# Side-chain replacements in a nanobody against a Bacilli cell division protein

The target is a cell division protein from Bacilli, or possibly one domain of it: MMPVIIHITYIKAPIEVCFNLARSVEAHMKTTSQTNERAVDGVITGLFEKGDCVTWEATHFGVKQRLTAKIIEMVRPNFFIDVQVKGAFQSFTHTHEFTEIHYGTMMKDTFVYHAPFGIIGRVADKLFLEKYMQGFIESRSNELKHLAELRMREMKSE

The starting nanobody, numbered sequentially along its chain, is: EVQLVESGGGLVQAGGSLRLSCAASGFTFSSYTMGWYRQAPGKQRVVVASINTDGEPSYPDSVKGRFTISRDNAKNTVYLQMNSLKPEDTAVYYCAKVPDYWPDAKNHWGQGTQVTVSS

This is the structural model for those sequences.
Amino acid sequence: MMPVIIHITYIKAPIEVCFNLARSVEAHMKTTSQTNERAVDGVITGLFEKGDCVTWEATHFGVKQRLTAKIIEMVRPNFFIDVQVKGAFQSFTHTHEFTEIHYGTMMKDTFVYHAPFGIIGRVADKLFLEKYMQGFIESRSNELKHLAELRMREMKSE
Amino acid sequence: EVQLVESGGGLVQAGGSLRLSCAASGFTFSSYTMGWYRQAPGKQRVVVASINTDGEPSYPDSVKGRFTISRDNAKNTVYLQMNSLKPEDTAVYYCAKVPDYWPDAKNHWGQGTQVTVSS
């Protein structure tokens, strides 16, 4: 079974701002405060481009884990796709989509994954992981929305 | 105009050390993350160190423990101390102004300085 998580976020900011924040190493670290995520290898600063790899080190359930992701597609400013190259999942694919709307941007996150090999407790462990991932995506998306909208207020006051 | 001028490269034996410097001008230096990148022949340019506006450094695993980035905001200068150098570190080293995530989406680069590590 391959869970699919979809989250839609409406952001009062231009599509280019949202797109650049979503591919920013610095913004990513600011928007994953729950796991204290840090870039430790590959592209460790700046903005991701197609073909870039990054290794993230984060704390999940009290344990530091590493995950290496690669940007496999990017069409500015509309979408980019990253996949796991090395990590705890059997696989994952995260699609980031951005659509211009009347008052800003609609950001759509689609996260598809196969759970790690050897997950114990089968159904209960899979449901727990899915709920955890849903919460993580929602929290990160809301933090990114806040950062984008705060930046817009700062630009207008200058 | 953003100007970044690297210096301190040269030929060194394996196990040796070099200190690179980058003089920056044309922007508010203290307001930007700075980085060091390198490019070996036939390879892509890759990051080897960054230092944020608070002076906190970051390194990929390949150089962690051997390379140290630092900055002097009074002198508009960023440094890279490279110790325990290996032939694999042979490359052109570039200083970079790392972009803010609006709207300037590109690094600004210096001309580079050659580092050659002989066995």
């Amino acid at each position: 079974m391959m869970p699919v998580i979809i989250h839609i976020t409406y952001i009062k900011a231009p599509i280019e701002v949202c797109f650049n924040l979503a591919r920013s190493v610095e913004a990513h670290m600011k928007t994953t405060s729950q796991t204290n995520e840090r870039a430790v290898d590959g592209v460790i600063t700046g903005l991701f481009e197609k073909g870039d790899c990054v290794t993230w080190e984060a704390t999940h359930f009290g344990v530091k884990q590493r995950l290496t992701a690669k940007i496999i597609e990017m069409v500015r400013p509309n979408f980019f796709i990253d996949v796991q190259v090395k990590g705890a999942f059997q696989s994952f694919t995260h699609t980031h989509e951005f659509t211009e709307i009347h008052y800003g941007t609609m950001m759509k996150d689609t996260f598809v994954y196969h759970a790690p090999f050897g997950i114990i407790g089968r159904v209960a462990d899979k449901l727990f992981l899915e709920k955890y991932m849903q919460g993580f995506i929602e929290s990160r998306s809301n933090e990114l929305k806040h950062l984008a909208e705060l930046r817009m207020r700062e630009m207008k006051s200058e | 105009e953003v100007q970044l001028v690297e210096s301190g490269g040269g030929l060194v034996q394996a196990g040796g050390s070099l200190r690179l410097s980058c003089a920056a001008s044309g922007f508010t230096f203290s307001s930007y993350t700075m980085g060091w990148y390198r490019q070996a022949p036939g390879k892509q340019r890759v990051v080897v160190a960054s230092i944020n506006t608070d002076g906190e450094p970051s390194y990929p695993d390949s150089v962690k423990g051997r390379f140290t980035i630092s900055r002097d905001n009074a002198k508009n200068t960023v440094y890279l101390q490279m110790n325990s150098l290996k032939p694999e570190d042979t490359a052109v080293y570039y200083c970079a102004k790392v972009p803010d995530y609006w709207p300037d989406a590109k690094n600004h680069w210096g001309q580079g300085t050659q580092v050659t590590v002989s066995s």

All structures and binding changes here are computed predictions, not measurements.

## CDR3 and the target's helices

Is there any binding benefit from changing the binder's tyrosine 101 to threonine? None: it is a predicted liability. In the parent, meaning the best design so far, Tyr101 of the CDR3 loop rests against the target's Leu21, Ser24 and Ala27. The mutant cannot be placed reliably on the target, so its contacts are unknown, but threonine is probably too small to cover the same surface as the ring. Tyrosine stays.

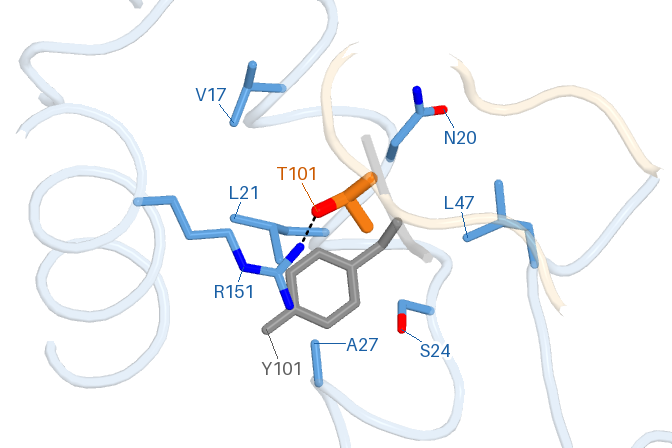
Tyrosine 101 (gray) to threonine (orange), with target residues including Leu21, Ser24 and Ala27 in blue. Throughout, dashed lines are the polar contacts of just the one model drawn; the discussion ignores those that don't recur across predictions.

Would you expect changing tyrosine 101 to arginine to destabilise the complex? Yes, it is likely destabilised severely, and no dependable binding arrangement emerges. Arginine has ample length, but a flexible, charged chain seems a poor substitute for an aromatic ring against the target's Leu21 and Ala27. The parent is kept.

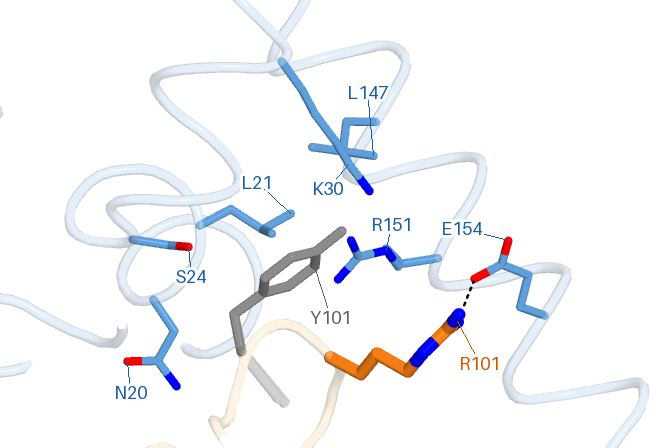
Tyrosine 101 to arginine, shown with the target's Asn20, Leu21, Ser24 and Arg151.

## Around the target's Ile44 and Thr45

If we change serine 50 to asparagine in CDR2, does the binder hold onto the target any differently? Yes, its predicted hold is far weaker. Ser50 sits against Thr45 in a target loop, whereas the mutant's position on the target is uncertain. Both side chains are polar, which points to asparagine's extra bulk as a possible cause. Serine remains.

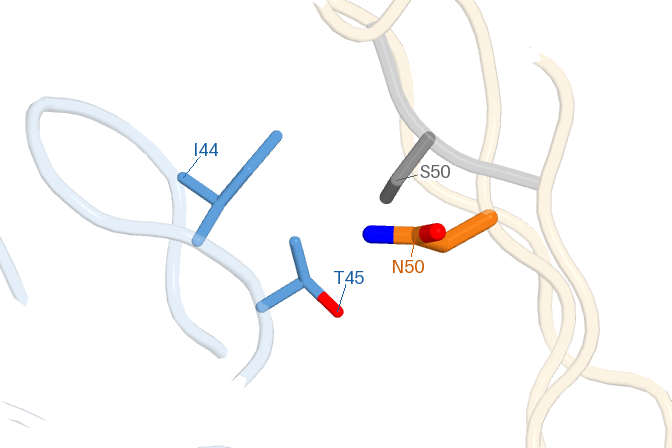
Serine 50 to asparagine, beside the target's Ile44 and Thr45.

Does binding benefit from changing valine 98 to isoleucine in CDR3? Neither benefit nor harm is predicted. Both residues lean on the target's Thr45, and both are branched and hydrophobic. The added carbon appears to be accommodated without finding a new partner, so the parent keeps valine.

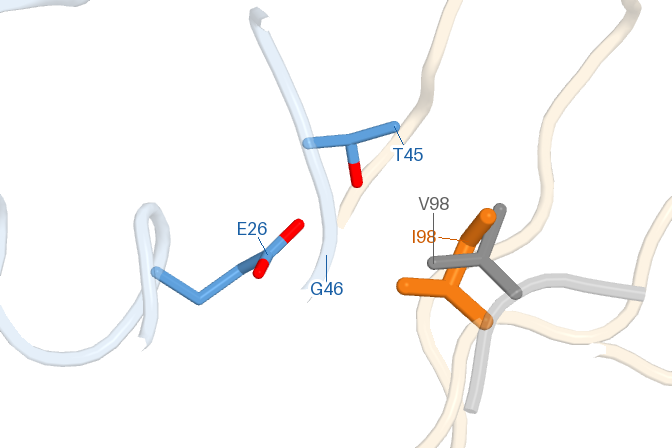
Valine 98 to isoleucine, with the target's Glu26, Thr45 and Gly46.

Is changing serine 50 to arginine likely to destabilise the complex? Yes, the predicted loss of stability is large. The parent's small serine fits against the target's Thr45, but the mutant yields no trustworthy complex to inspect. A long, charged side chain may simply have nowhere to go here, and the replacement is dropped.

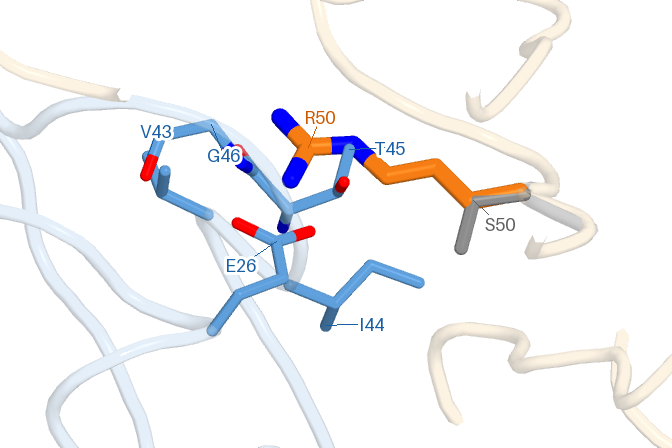
Serine 50 to arginine, with the mutant laid onto the parent's pose near the target's Glu26, Ile44 and Thr45.

With serine 58 changed to threonine in CDR2, does the binder grip any differently? Not really: the modelled grip is about the same. Ser58 only grazes the target's Ile44, while threonine, with its extra methyl group, settles against it. That closer contact evidently adds too little to matter, and the parent is unchanged.

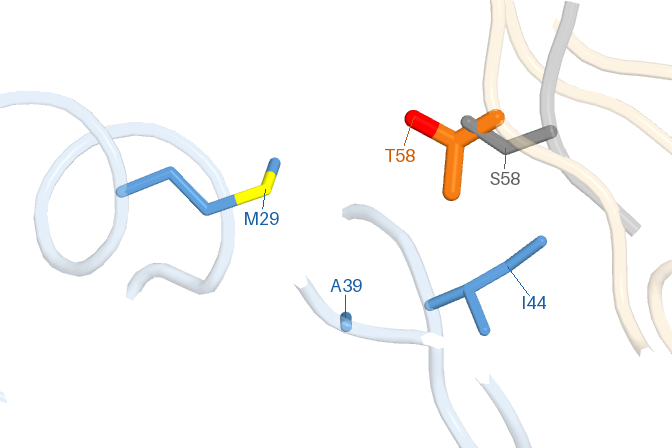
Serine 58 to threonine, near the target's Met29, Ala39 and Ile44.

Is anything gained by changing serine 58 to glutamine? No gain in binding is predicted, and no cost. The longer side chain reaches the target's Met29 and Ala39 as well as Ile44, but only brushes each. Reaching more neighbours seems to count for little when none is firmly engaged. Serine is retained.

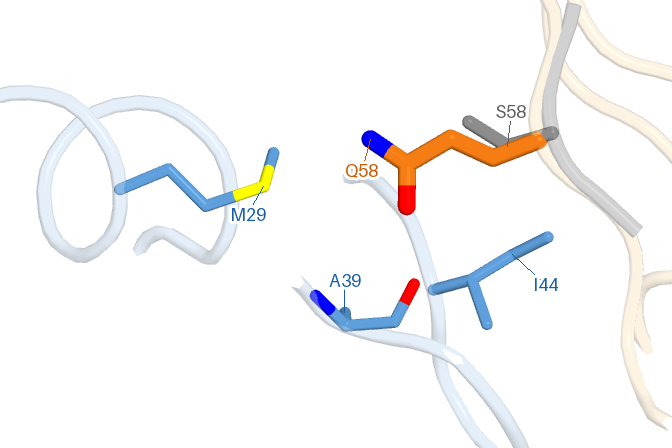
Serine 58 to glutamine, with the target's Met29, Ala39 and Ile44.

Should changing serine 50 to tyrosine make the complex less stable? Yes, it is expected to be much less stable. Serine's contact with the target's Thr45 gives way to a binding arrangement too uncertain to interpret. Tyrosine keeps a hydroxyl but carries it on a large ring. An amide, a cation and an aromatic all fare badly here, suggesting that size is the shared problem. The parent stands.

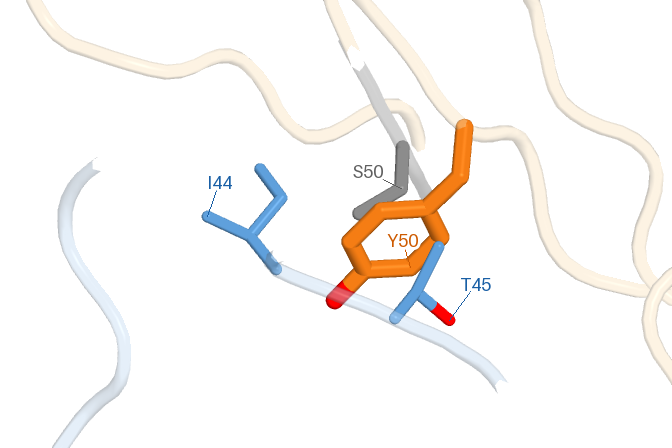
Serine 50 to tyrosine, next to the target's Ile44 and Thr45.

## The helical face and the neighbouring loop

If we change tyrosine 101 to tryptophan, does the binder's hold change? Yes, it is predicted to hold on better. Trp101 keeps the contacts with the target's Leu21 and Ser24, gives up Ala27, and adds Val17, Asn20, Leu147, Ala148 and Arg151. Next door, the backbone of the binder's Trp102 gains a hydrogen bond to the target's Arg151. The broad indole ring probably helps by covering nonpolar surface on two helical segments at once. This mutant becomes the parent.

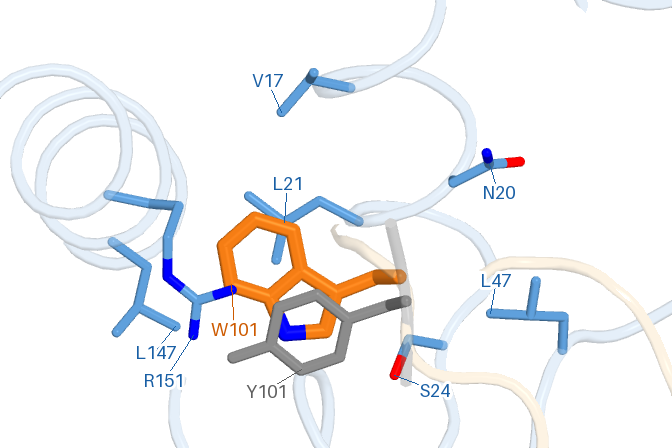
Tyrosine 101 to tryptophan, among the target's Val17, Asn20, Leu21, Ser24, Leu147 and Arg151.

With Trp101 in place, is there any benefit from changing serine 50 to asparagine? None: it is a major liability for predicted binding. Ser50 lies against the target's Thr45 in the parent, and the mutant again has no reliable placement. The improvement in CDR3 apparently cannot offset extra bulk at this CDR2 position, so serine stays.

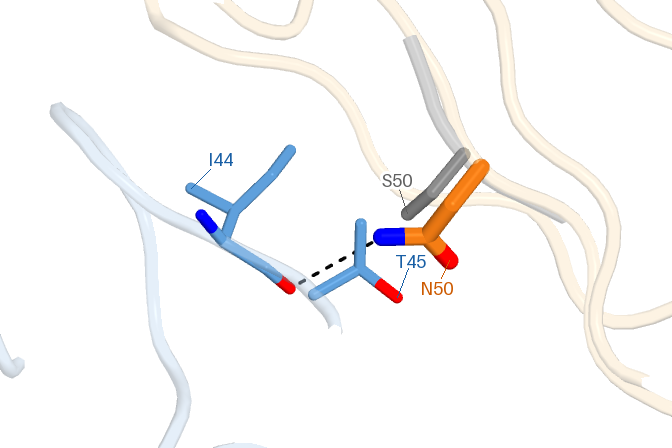
Serine 50 to asparagine in the Trp101 parent, with the target's Ile44 and Thr45.

Would you expect changing tryptophan 101 to leucine to destabilise the complex? Yes, it is likely destabilised by a wide margin. Leucine still meets the target's Asn20 and Leu21 but loses Val17, Ser24, Leu147, Ala148 and Arg151. Hydrophobicity alone seems insufficient without the reach and flat face of a ring. Tryptophan is kept.

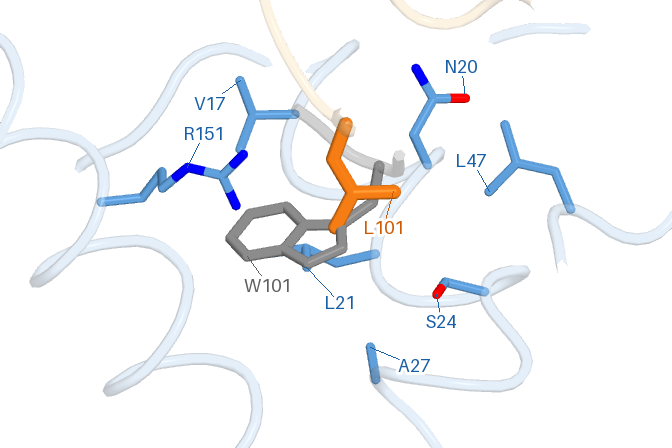
Tryptophan 101 to leucine, with the target's Val17, Asn20, Leu21, Ser24 and Arg151.

## CDR2 and the target's Ala39 to Thr45 stretch

Does the binder hold on any differently after changing serine 58 to asparagine? Yes, its computed hold improves. Where serine only skims the target's Ile44, asparagine rests against it and forms a hydrogen bond to the backbone of Ala39, in a target strand. Threonine also contacts Ile44 without a benefit, although in an earlier parent, so the hydrogen bond is the likelier explanation. The binder's Trp102 loses its backbone bond to the target's Arg151, but Asn58 is carried forward.

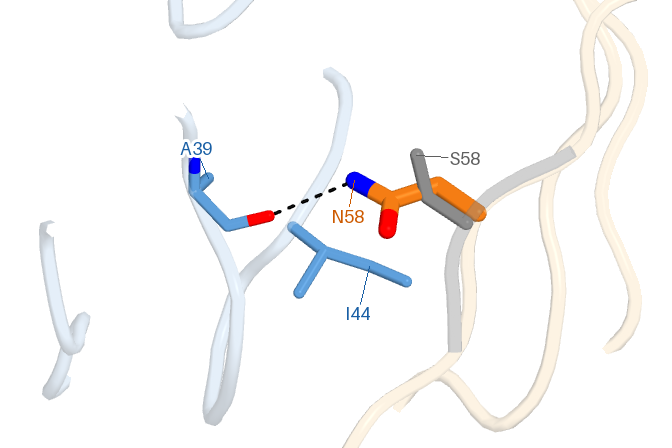
Serine 58 to asparagine, beside the target's Ala39 and Ile44.

Is there an advantage in changing asparagine 58 to glutamine? No, binding is predicted to suffer. The hydrogen bond to the target's Ala39 disappears, leaving only glancing contacts with Met29, Arg38, Ala39 and Ile44. Glutamine offers the same amide on a chain one carbon longer, which presumably puts it out of register with the target backbone. Asparagine stays.

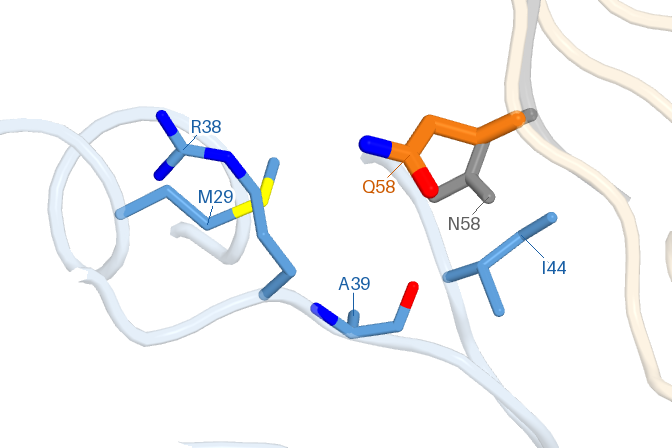
Asparagine 58 to glutamine, with the target's Met29, Arg38, Ala39 and Ile44.

Would changing serine 50 to glycine unsettle the complex? No, its stability likely stays about the same. Glycine gives up the contact with the target's Thr45 and lies just within reach of Ile44, while the binder's Trp102 picks up the target's Met152. Removing this side chain is tolerated where enlarging it is not, which supports the idea of limited room. The parent keeps serine.

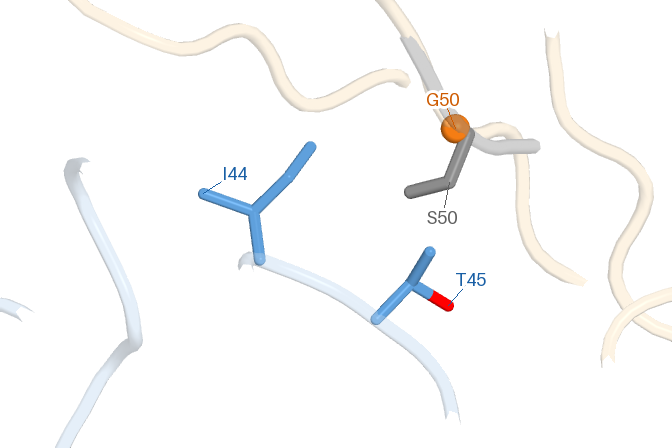
Serine 50 to glycine, near the target's Ile44 and Thr45.

## CDR3 around the target's Asn20, Leu47 and Arg151

If we change alanine 105 to aspartate, is the target held any differently? Not really, according to the prediction. Alanine makes faint contact with the target's Asn20 and Leu47. Aspartate forms a hydrogen bond to Asn20 and a salt bridge with Arg76, but also comes close to the target's negatively charged Glu16.

The rest of CDR3 adjusts too. Asp100 gains a salt bridge with the target's Arg151. Trp101 gains a backbone hydrogen bond to the target's Asn20 but loses Leu147 and Ala148, and Trp102 trades the target's Arg151 for Glu16. These gains and losses plausibly cancel, and alanine is retained.

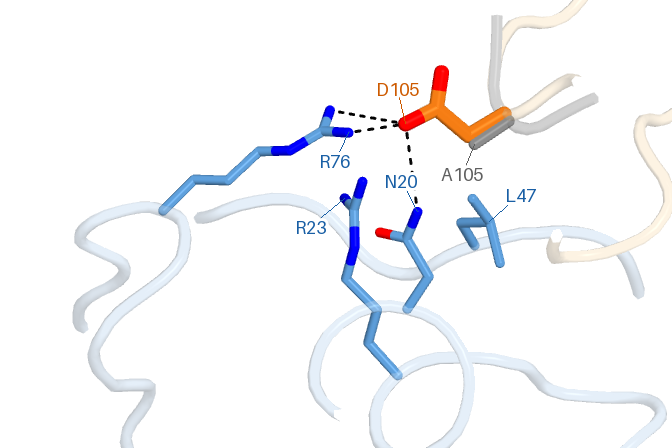
Alanine 105 to aspartate, with the target's Asn20, Arg23, Leu47 and Arg76.

Does any binding benefit come from changing proline 99 to alanine? Yes, a benefit is predicted. Both residues lie against the target's Leu47, so the local contact does not explain it. Nearby, the binder's Asp100 gains a salt bridge with the target's Arg151. The binder's Trp102 exchanges its packing against that arginine for a backbone hydrogen bond to it, and also reaches the target's Met152. Removing proline's rigid ring may let the loop seat these neighbours better. Ala99 joins the parent.

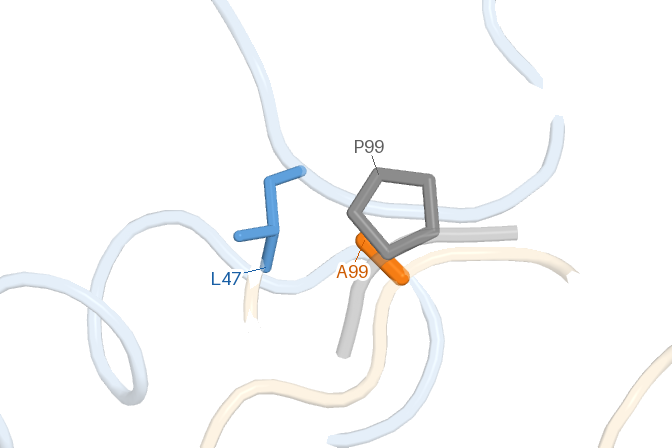
Proline 99 to alanine, beside the target's Leu47.

Would you expect changing tryptophan 101 to aspartate to weaken the complex? Yes, it is likely weakened. Aspartate keeps the target's Asn20 and Leu21 and forms a salt bridge with Arg151, but gives up the ring's wider coverage of the helices. The binder's Asp100 and Trp102 lose their polar links to Arg151, so one salt bridge merely replaces another. A like-charge approach between the binder's Lys64 and the target's Arg66 also disappears, apparently without making up the difference. Tryptophan stays.

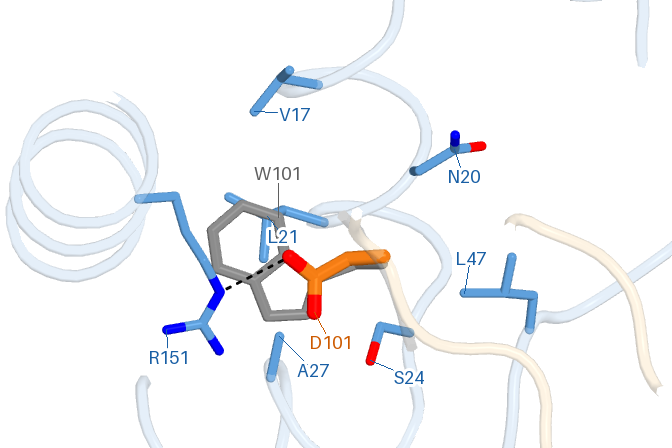
Tryptophan 101 to aspartate, with the target's Val17, Asn20, Leu21, Ser24 and Arg151.

## The whole interface

The best design in this series combines serine 58 to asparagine, proline 99 to alanine and tyrosine 101 to tryptophan. It is predicted to bind far better than the starting nanobody, and its interface is modelled with confidence.

Its sequence is: EVQLVESGGGLVQAGGSLRLSCAASGFTFSSYTMGWYRQAPGKQRVVVASINTDGEPNYPDSVKGRFTISRDNAKNTVYLQMNSLKPEDTAVYYCAKVADWWPDAKNHWGQGTQVTVSS

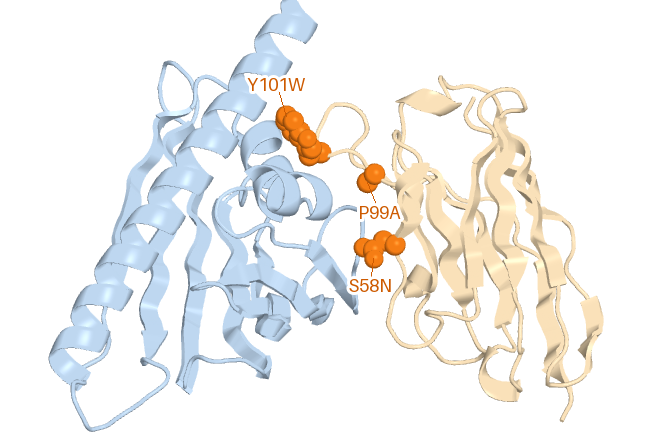
The whole final complex, with the target in pale blue, the binder in pale orange and the binder's Asn58, Ala99 and Trp101 as orange spheres.

On the target's helices, the predictions favor a large aromatic side chain at binder position 101. Tryptophan is the best of those tried, spanning from the target's Val17 and Leu21 to Leu147 and Arg151. The binder's Asp100 and Trp102 flank it and also engage Arg151, though neither is tested by replacement. At position 99, alanine is preferred to proline, possibly because it frees these neighbours to settle.

Along the target's strand and loop, the predictions favor a very small residue at binder position 50, either serine or glycine, and asparagine at 58, whose length suits a hydrogen bond to the backbone of the target's Ala39. Binder position 98 accepts valine or isoleucine against the target's Thr45. The binder's framework adds untested contacts, including Val47 against the target's Ile44 and a salt bridge from Asp61 to the target's Arg66.

The replacements to avoid, on these predictions, are those that add bulk at position 50, remove the aromatic ring at 101 or lengthen the amide at 58. A new salt bridge is no guarantee of stronger predicted binding either: as aspartate at 101 and 105 suggests, it must be weighed against the contacts lost around it.